A helical minibinder against CrcB

The target was a Sphingomonadales protein annotated as chromosome condensation protein CrcB, possibly a single domain of it. Its binding site was mostly helical, with a few residues contributed by loops.

Target sequence: MIASALMFASTPLAAQTPVDQPPVASARAQGVLRLKSANDFNTTVERIKADVAAKGVMLFNVIDQQALGEKAGIKLRRSTLILFGNPPLGTQFLTANPVAGLDWPVRMLVSEDVDGAVWISWNDFGWIAKRYSITNRTAQFEMAKMVSGSVAKAGATR

Starting binder, 64 residues: SKAEIRAAIAKLEAQIDQAEKDMTALMHNTTMAEEAHDKRLDYLAAKWARLEKQLAEQRRRLAQ

The target's helices offered nonpolar L89, A139, M143, M146 and V147, together with G149, polar Q140 and S150, and charged K55, E142 and K153. Its loops added G56, V57 and N86. The binder met this surface with two helices. All structures and binding effects described here were inferred by computation, not observed. Each design was made from the best design so far and compared with it, and mutations were carried forward only where stated.

The first design carried I16L/M23N/M27D on the binder's first helix. I16 had grazed target K153, M23 had rested on target M143 and M146, and M27 on target N86, M143 and V147. Predicted affinity was far lower, and no reliable binding geometry emerged. Placing polar and charged groups against a largely nonpolar patch was the likely cost.

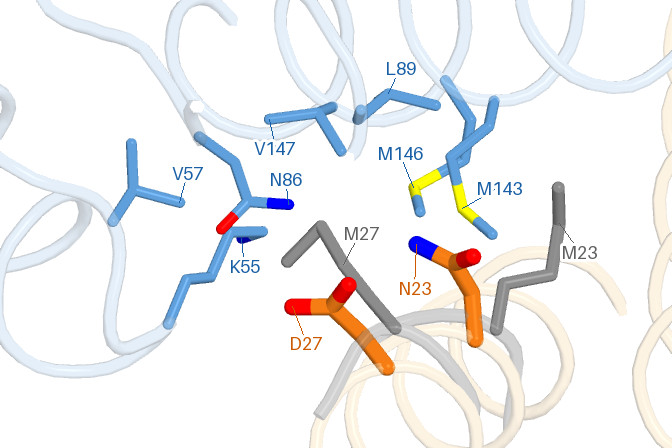
Binder M27D and M23N, overlaid on the earlier pose near target N86, M143, M146 and V147, with old side chains gray, new ones orange and target residues blue. Dashes in these pictures mark polar contacts in a single prediction; the description keeps to bonds found in a majority of the models.

In E20D/L41F, the original glutamate had touched target M146, hydrogen-bonded to S150 and formed a salt bridge with K153, while the leucine had lain against target A139, Q140 and M143. Computed binding went down sharply, and the binder could not be placed with confidence. The phenyl ring may have been too bulky, though its effect could not be separated from that of the shorter acid.

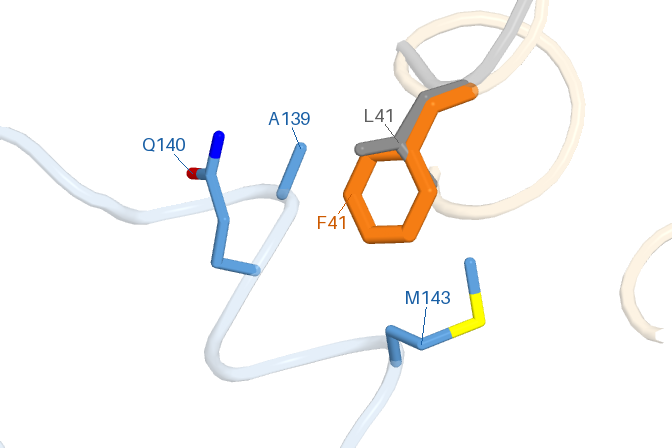
Binder L41F, overlaid on the earlier pose beside target A139, Q140 and M143.

M27L/E52M replaced the methionine lying on target N86, M143 and V147, and a glutamate that only brushed target K153. The pair was predicted to be helpful and became the best design so far. Binder L27 settled against target N86 and L89, while M52 found no lasting partner. Elsewhere, binder R59 gained contact with target P22, and binder E20 lost its salt bridge. A good fit between the leucines plausibly explained the gain, but neither mutation was tested alone.

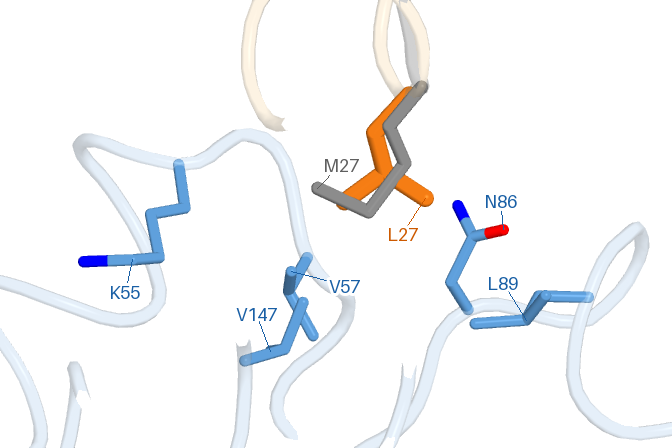
Binder M27L near target N86, L89 and V147, with the old binder overlaid on the new pose.

On this background came H37W/D42I/A45G, in the binder's second helix. H37 had made no steady contact, D42 had grazed target A139, and A45 had sat against target A139 and E142. The combination was expected to hurt badly and gave no dependable pose. Glycine may have both removed a packing methyl group and loosened the helix.

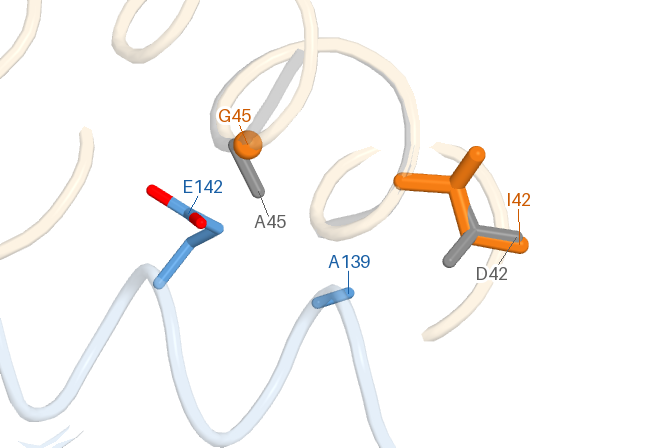
Binder A45G and D42I, overlaid on the earlier pose by target A139 and E142.

E13N/H37W/W48F altered two binder residues without steady target partners, along with the second-helix tryptophan that covered target K145 and M146. Predicted affinity fell steeply, leaving the binding geometry uncertain. A smaller ring at 48 might have buried less surface, or the added bulk at 37 might have interfered.

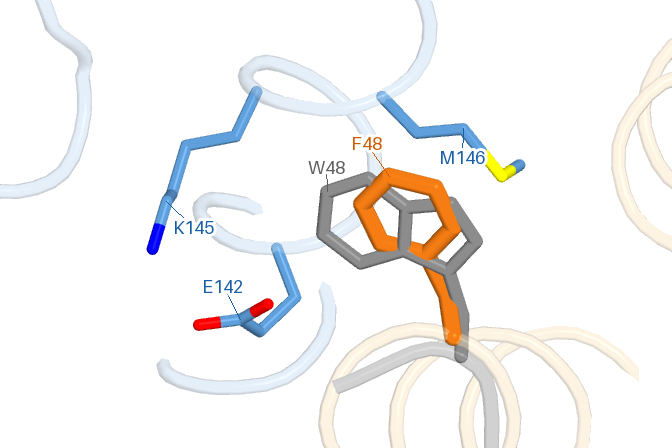
Binder W48F beside target E142, K145 and M146.

T24V/H37W/W48F joined the same aromatic mutations to a change at the first-helix threonine that leaned on target K55. Computed binding was much weaker. V24 still touched target K55, W37 skimmed target Q92, and F48 kept target M146 but not K145. Binder H28 moved its hydrogen bond from the backbone of target K55 to that of A54, and binder R59 left target P22. Several small disturbances may have added up.

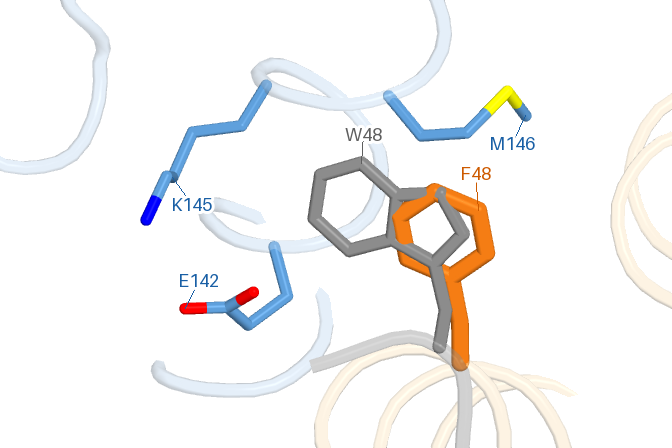
Binder W48F with target K145 and M146.

D42I/A45G/W48F changed the second-helix residues that had grazed target A139, rested on A139 and E142, and covered K145 and M146, respectively. It was predicted to be very harmful, with no trustworthy pose. Trimming two packing side chains on one helical face probably left too little to hold it in place.

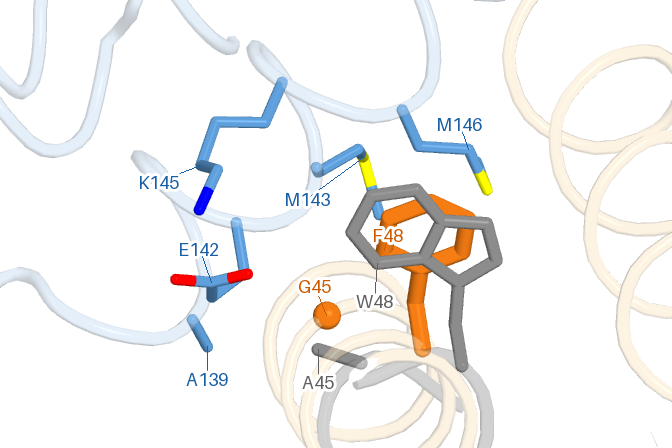
Binder W48F and A45G near target A139, E142, K145 and M146.

H37W/D42I involved only peripheral binder residues: the histidine had no steady partner, and the aspartate scarcely reached target A139. Predicted affinity was far lower, and no convincing complex formed in the model. The earlier contacts did not explain so large a loss.

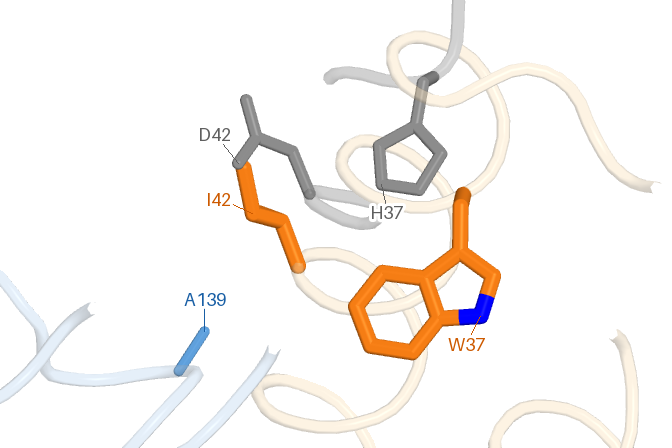
Binder D42I and H37W with target A139.

W48F/R59E altered the tryptophan over target K145 and M146, and an arginine that touched target P22 and hydrogen-bonded to the backbone of target D20. Computed binding dropped heavily, with no settled pose. A glutamate side chain cannot donate that hydrogen bond, which may have compounded the loss of ring surface.

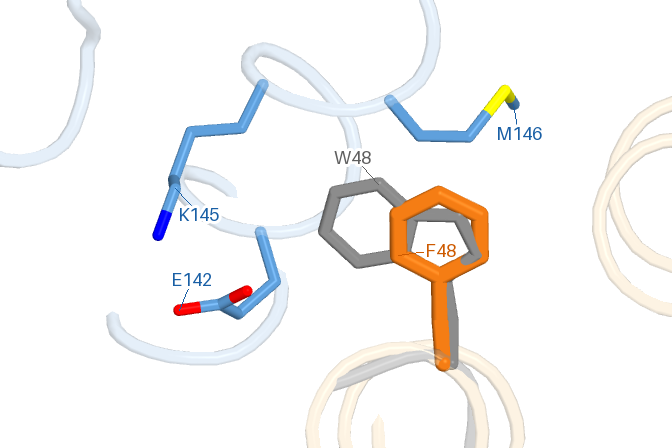
Binder W48F, overlaid on the earlier pose near target E142, K145 and M146.

H28Y/W48Q/R59K changed those same two residues and binder H28, which had lain against target K55 and hydrogen-bonded to the backbone of K55 and G56. The mutations were expected to hurt greatly, and the binder's placement was unresolved. Tyrosine probably could not reproduce histidine's bonding geometry, and glutamine lacked a broad nonpolar face for target M146.

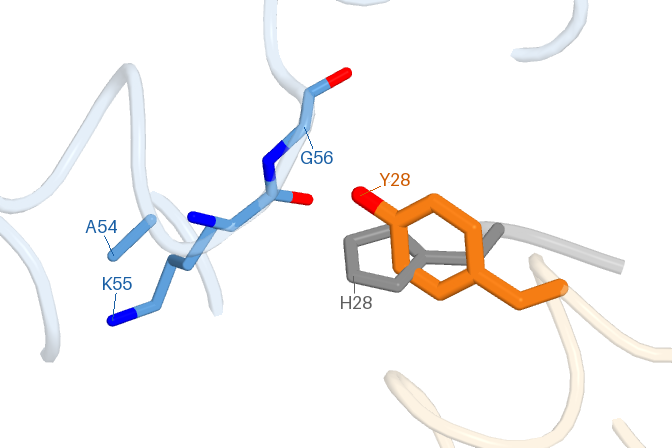
Binder H28Y, overlaid on the earlier pose beside target A54, K55 and G56.

D42I/W48F replaced the aspartate at the edge of target A139 and the tryptophan on target K145 and M146. Predicted affinity was much lower, without a reliable pose. The glycine in D42I/A45G/W48F was therefore not needed for a large loss, though the shares of the other two mutations remained unknown.

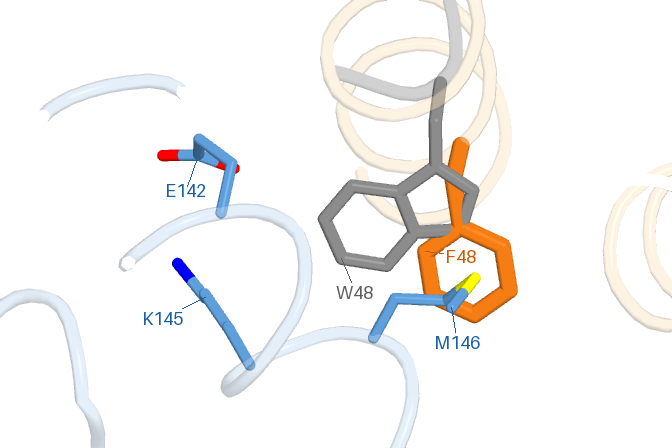
Binder W48F alongside target E142, K145 and M146.

A45D/A49Q enlarged two binder alanines, the first seated against target A139 and E142, the second just reaching E142. The pair was predicted to be strongly harmful and yielded no credible pose. An aspartate at 45 would likely have been crowded, and also repelled by the target's glutamate.

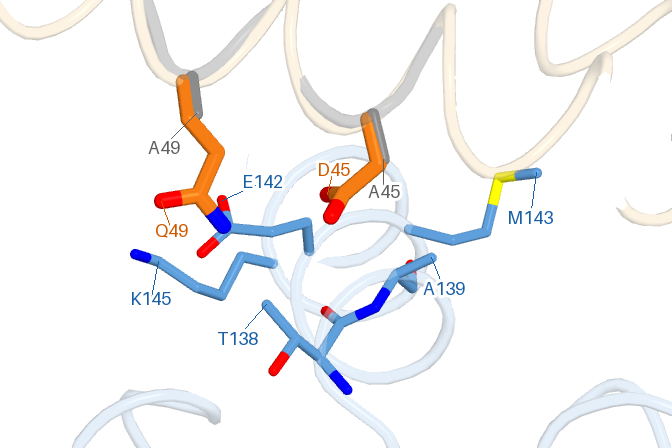
Binder A45D and A49Q, overlaid on the earlier pose near target A139, E142 and K145.

In E20K/L41M/W48I, the glutamate had touched target M146, the leucine target A139, Q140 and M143, and the tryptophan target K145 and M146. Computed binding went far down, and the geometry was undetermined. A lysine near target K153 may have been repelled, while isoleucine could hardly have replaced a flat aromatic surface.

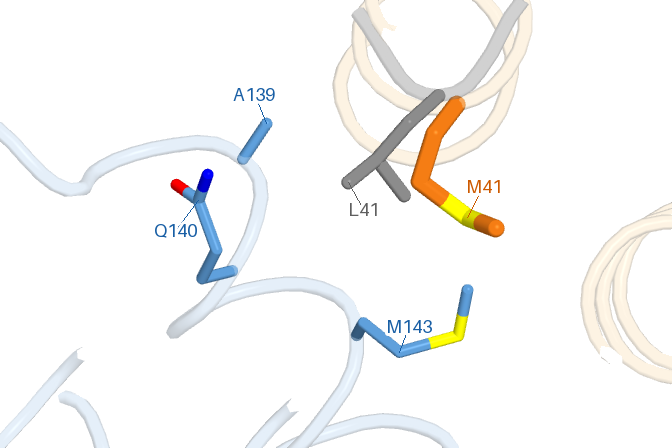
Binder L41M, overlaid on the earlier pose by target A139, Q140 and M143.

R6H/T24D changed an arginine with no steady target contact and the threonine against target K55. It was expected to hurt severely, and no clear pose was found. An acid near a lysine did not guarantee a useful salt bridge; the cost of stripping water from the aspartate may have outweighed any attraction.

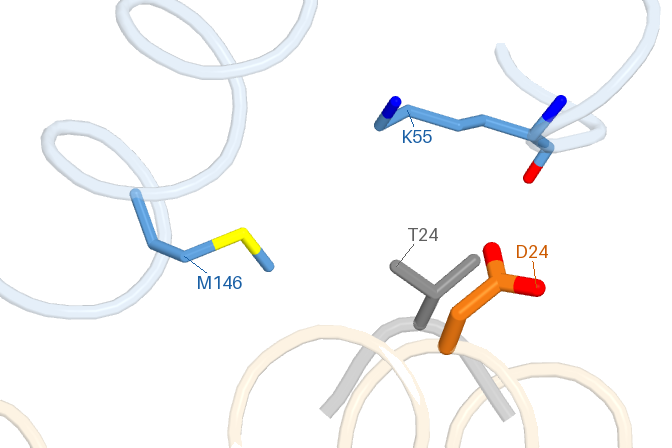
Binder T24D, overlaid on the earlier pose near target K55 and M146.

E20D/L41A/D42I replaced the glutamate on target M146, the leucine on target A139, Q140 and M143, and the aspartate grazing A139. Predicted affinity was far higher, and this became the best design so far. The binder shifted, with its D20 hydrogen-bonding to target S150, A41 meeting target M143 and I42 resting on target A139. Binder L26 and H37 also reached target M143, and binder I16 reached target K153. In exchange, binder H28, A45 and W48 lost their packing against target K55, A139 and K145, respectively.

E20D and D42I had both appeared in designs with much lower predicted affinity, always with a large residue at 41. Alanine there may have let the helices reseat around target M143 and made the other mutations useful, although L41A was never tested alone.

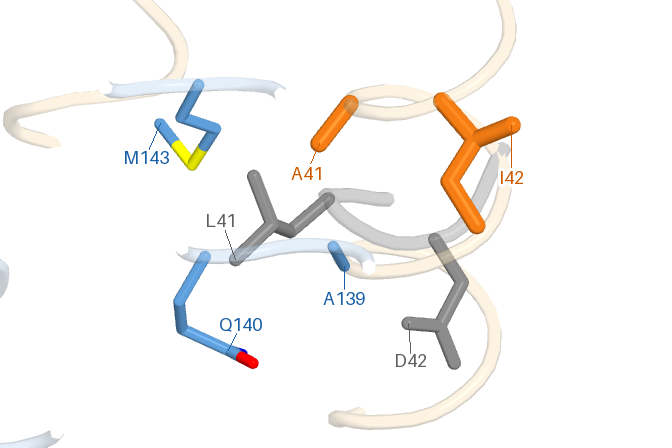
Binder L41A and D42I against target A139, Q140 and M143.

L27T/M52Q was made in this shifted arrangement, where the leucine touched target N86, L89 and M143 and the methionine lay along target K153. Computed binding went down greatly. The binder adopted a different pose, with T27 against target A139 and E142 and Q52 lacking a steady partner. The more polar side chains probably weakened nonpolar contacts that had set its orientation.

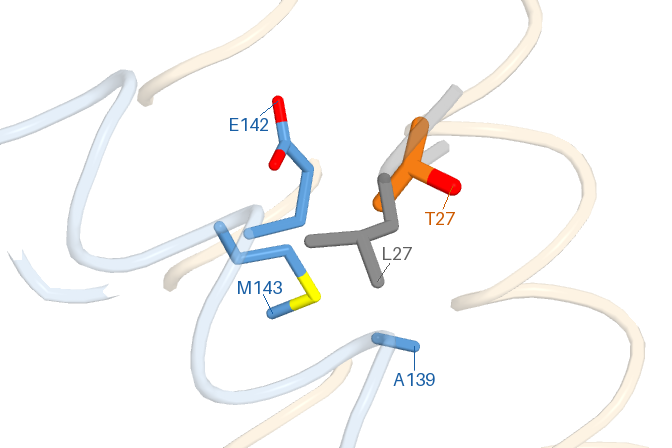
Binder L27T near target A139, E142 and M143, with the old binder overlaid on the new pose.

T24V/W48F changed the threonine on target K55 and the tryptophan, which now lay over target M146, G149 and S150. The pair was predicted to be harmful. Both new side chains kept the same partners, and binder D20 even gained a salt bridge with target K55, so the contacts did not explain the decline. Reduced ring area or the missing hydroxyl may have mattered.

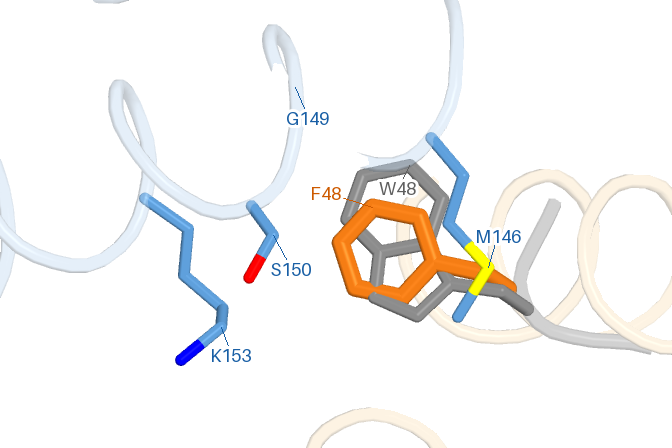
Binder W48F beside target M146, G149, S150 and K153.

The best design overall was E20D/M27L/L41A/D42I/E52M, with a confidently modelled interface and far higher predicted affinity than the starting binder.

Final sequence: SKAEIRAAIAKLEAQIDQADKDMTALLHNTTMAEEAHDKRAIYLAAKWARLMKQLAEQRRRLAQ

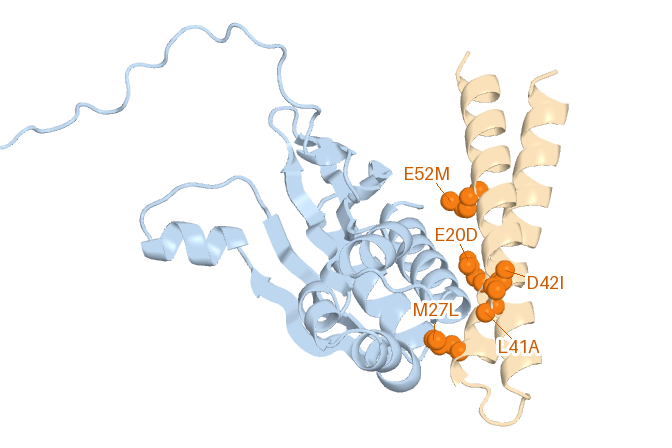
The final complex, with the target pale blue, the binder pale orange and side chains that differ from the start as orange spheres.

The predictions favored a binder that surrounded target M143 and M146 with mostly nonpolar groups. On the first helix, that meant M23, L26 and a leucine at 27 that also reached target N86 and L89. On the second, it meant small alanines at 41 and 45, histidine at 37, isoleucine at 42 in company with A41 and D20, and a broad tryptophan at 48. Around this core, binder D20 and D38 hydrogen-bonded to target S150 and Q140, binder T24 and H28 engaged target K55 and its backbone, and binder I16 and M52 packed against target K153 while binder D17 paired with its charge.

The predictions disfavored polar replacements at binder positions 23 and 27, bulk at 41, tryptophan at 37, glycine or aspartate at 45, and every replacement tried at 24 and 48. Because all mutations came in groups, these preferences were best supported as a combination: small residues where the second helix approached the target, larger nonpolar ones around the target's methionines, and polar partners at the rim.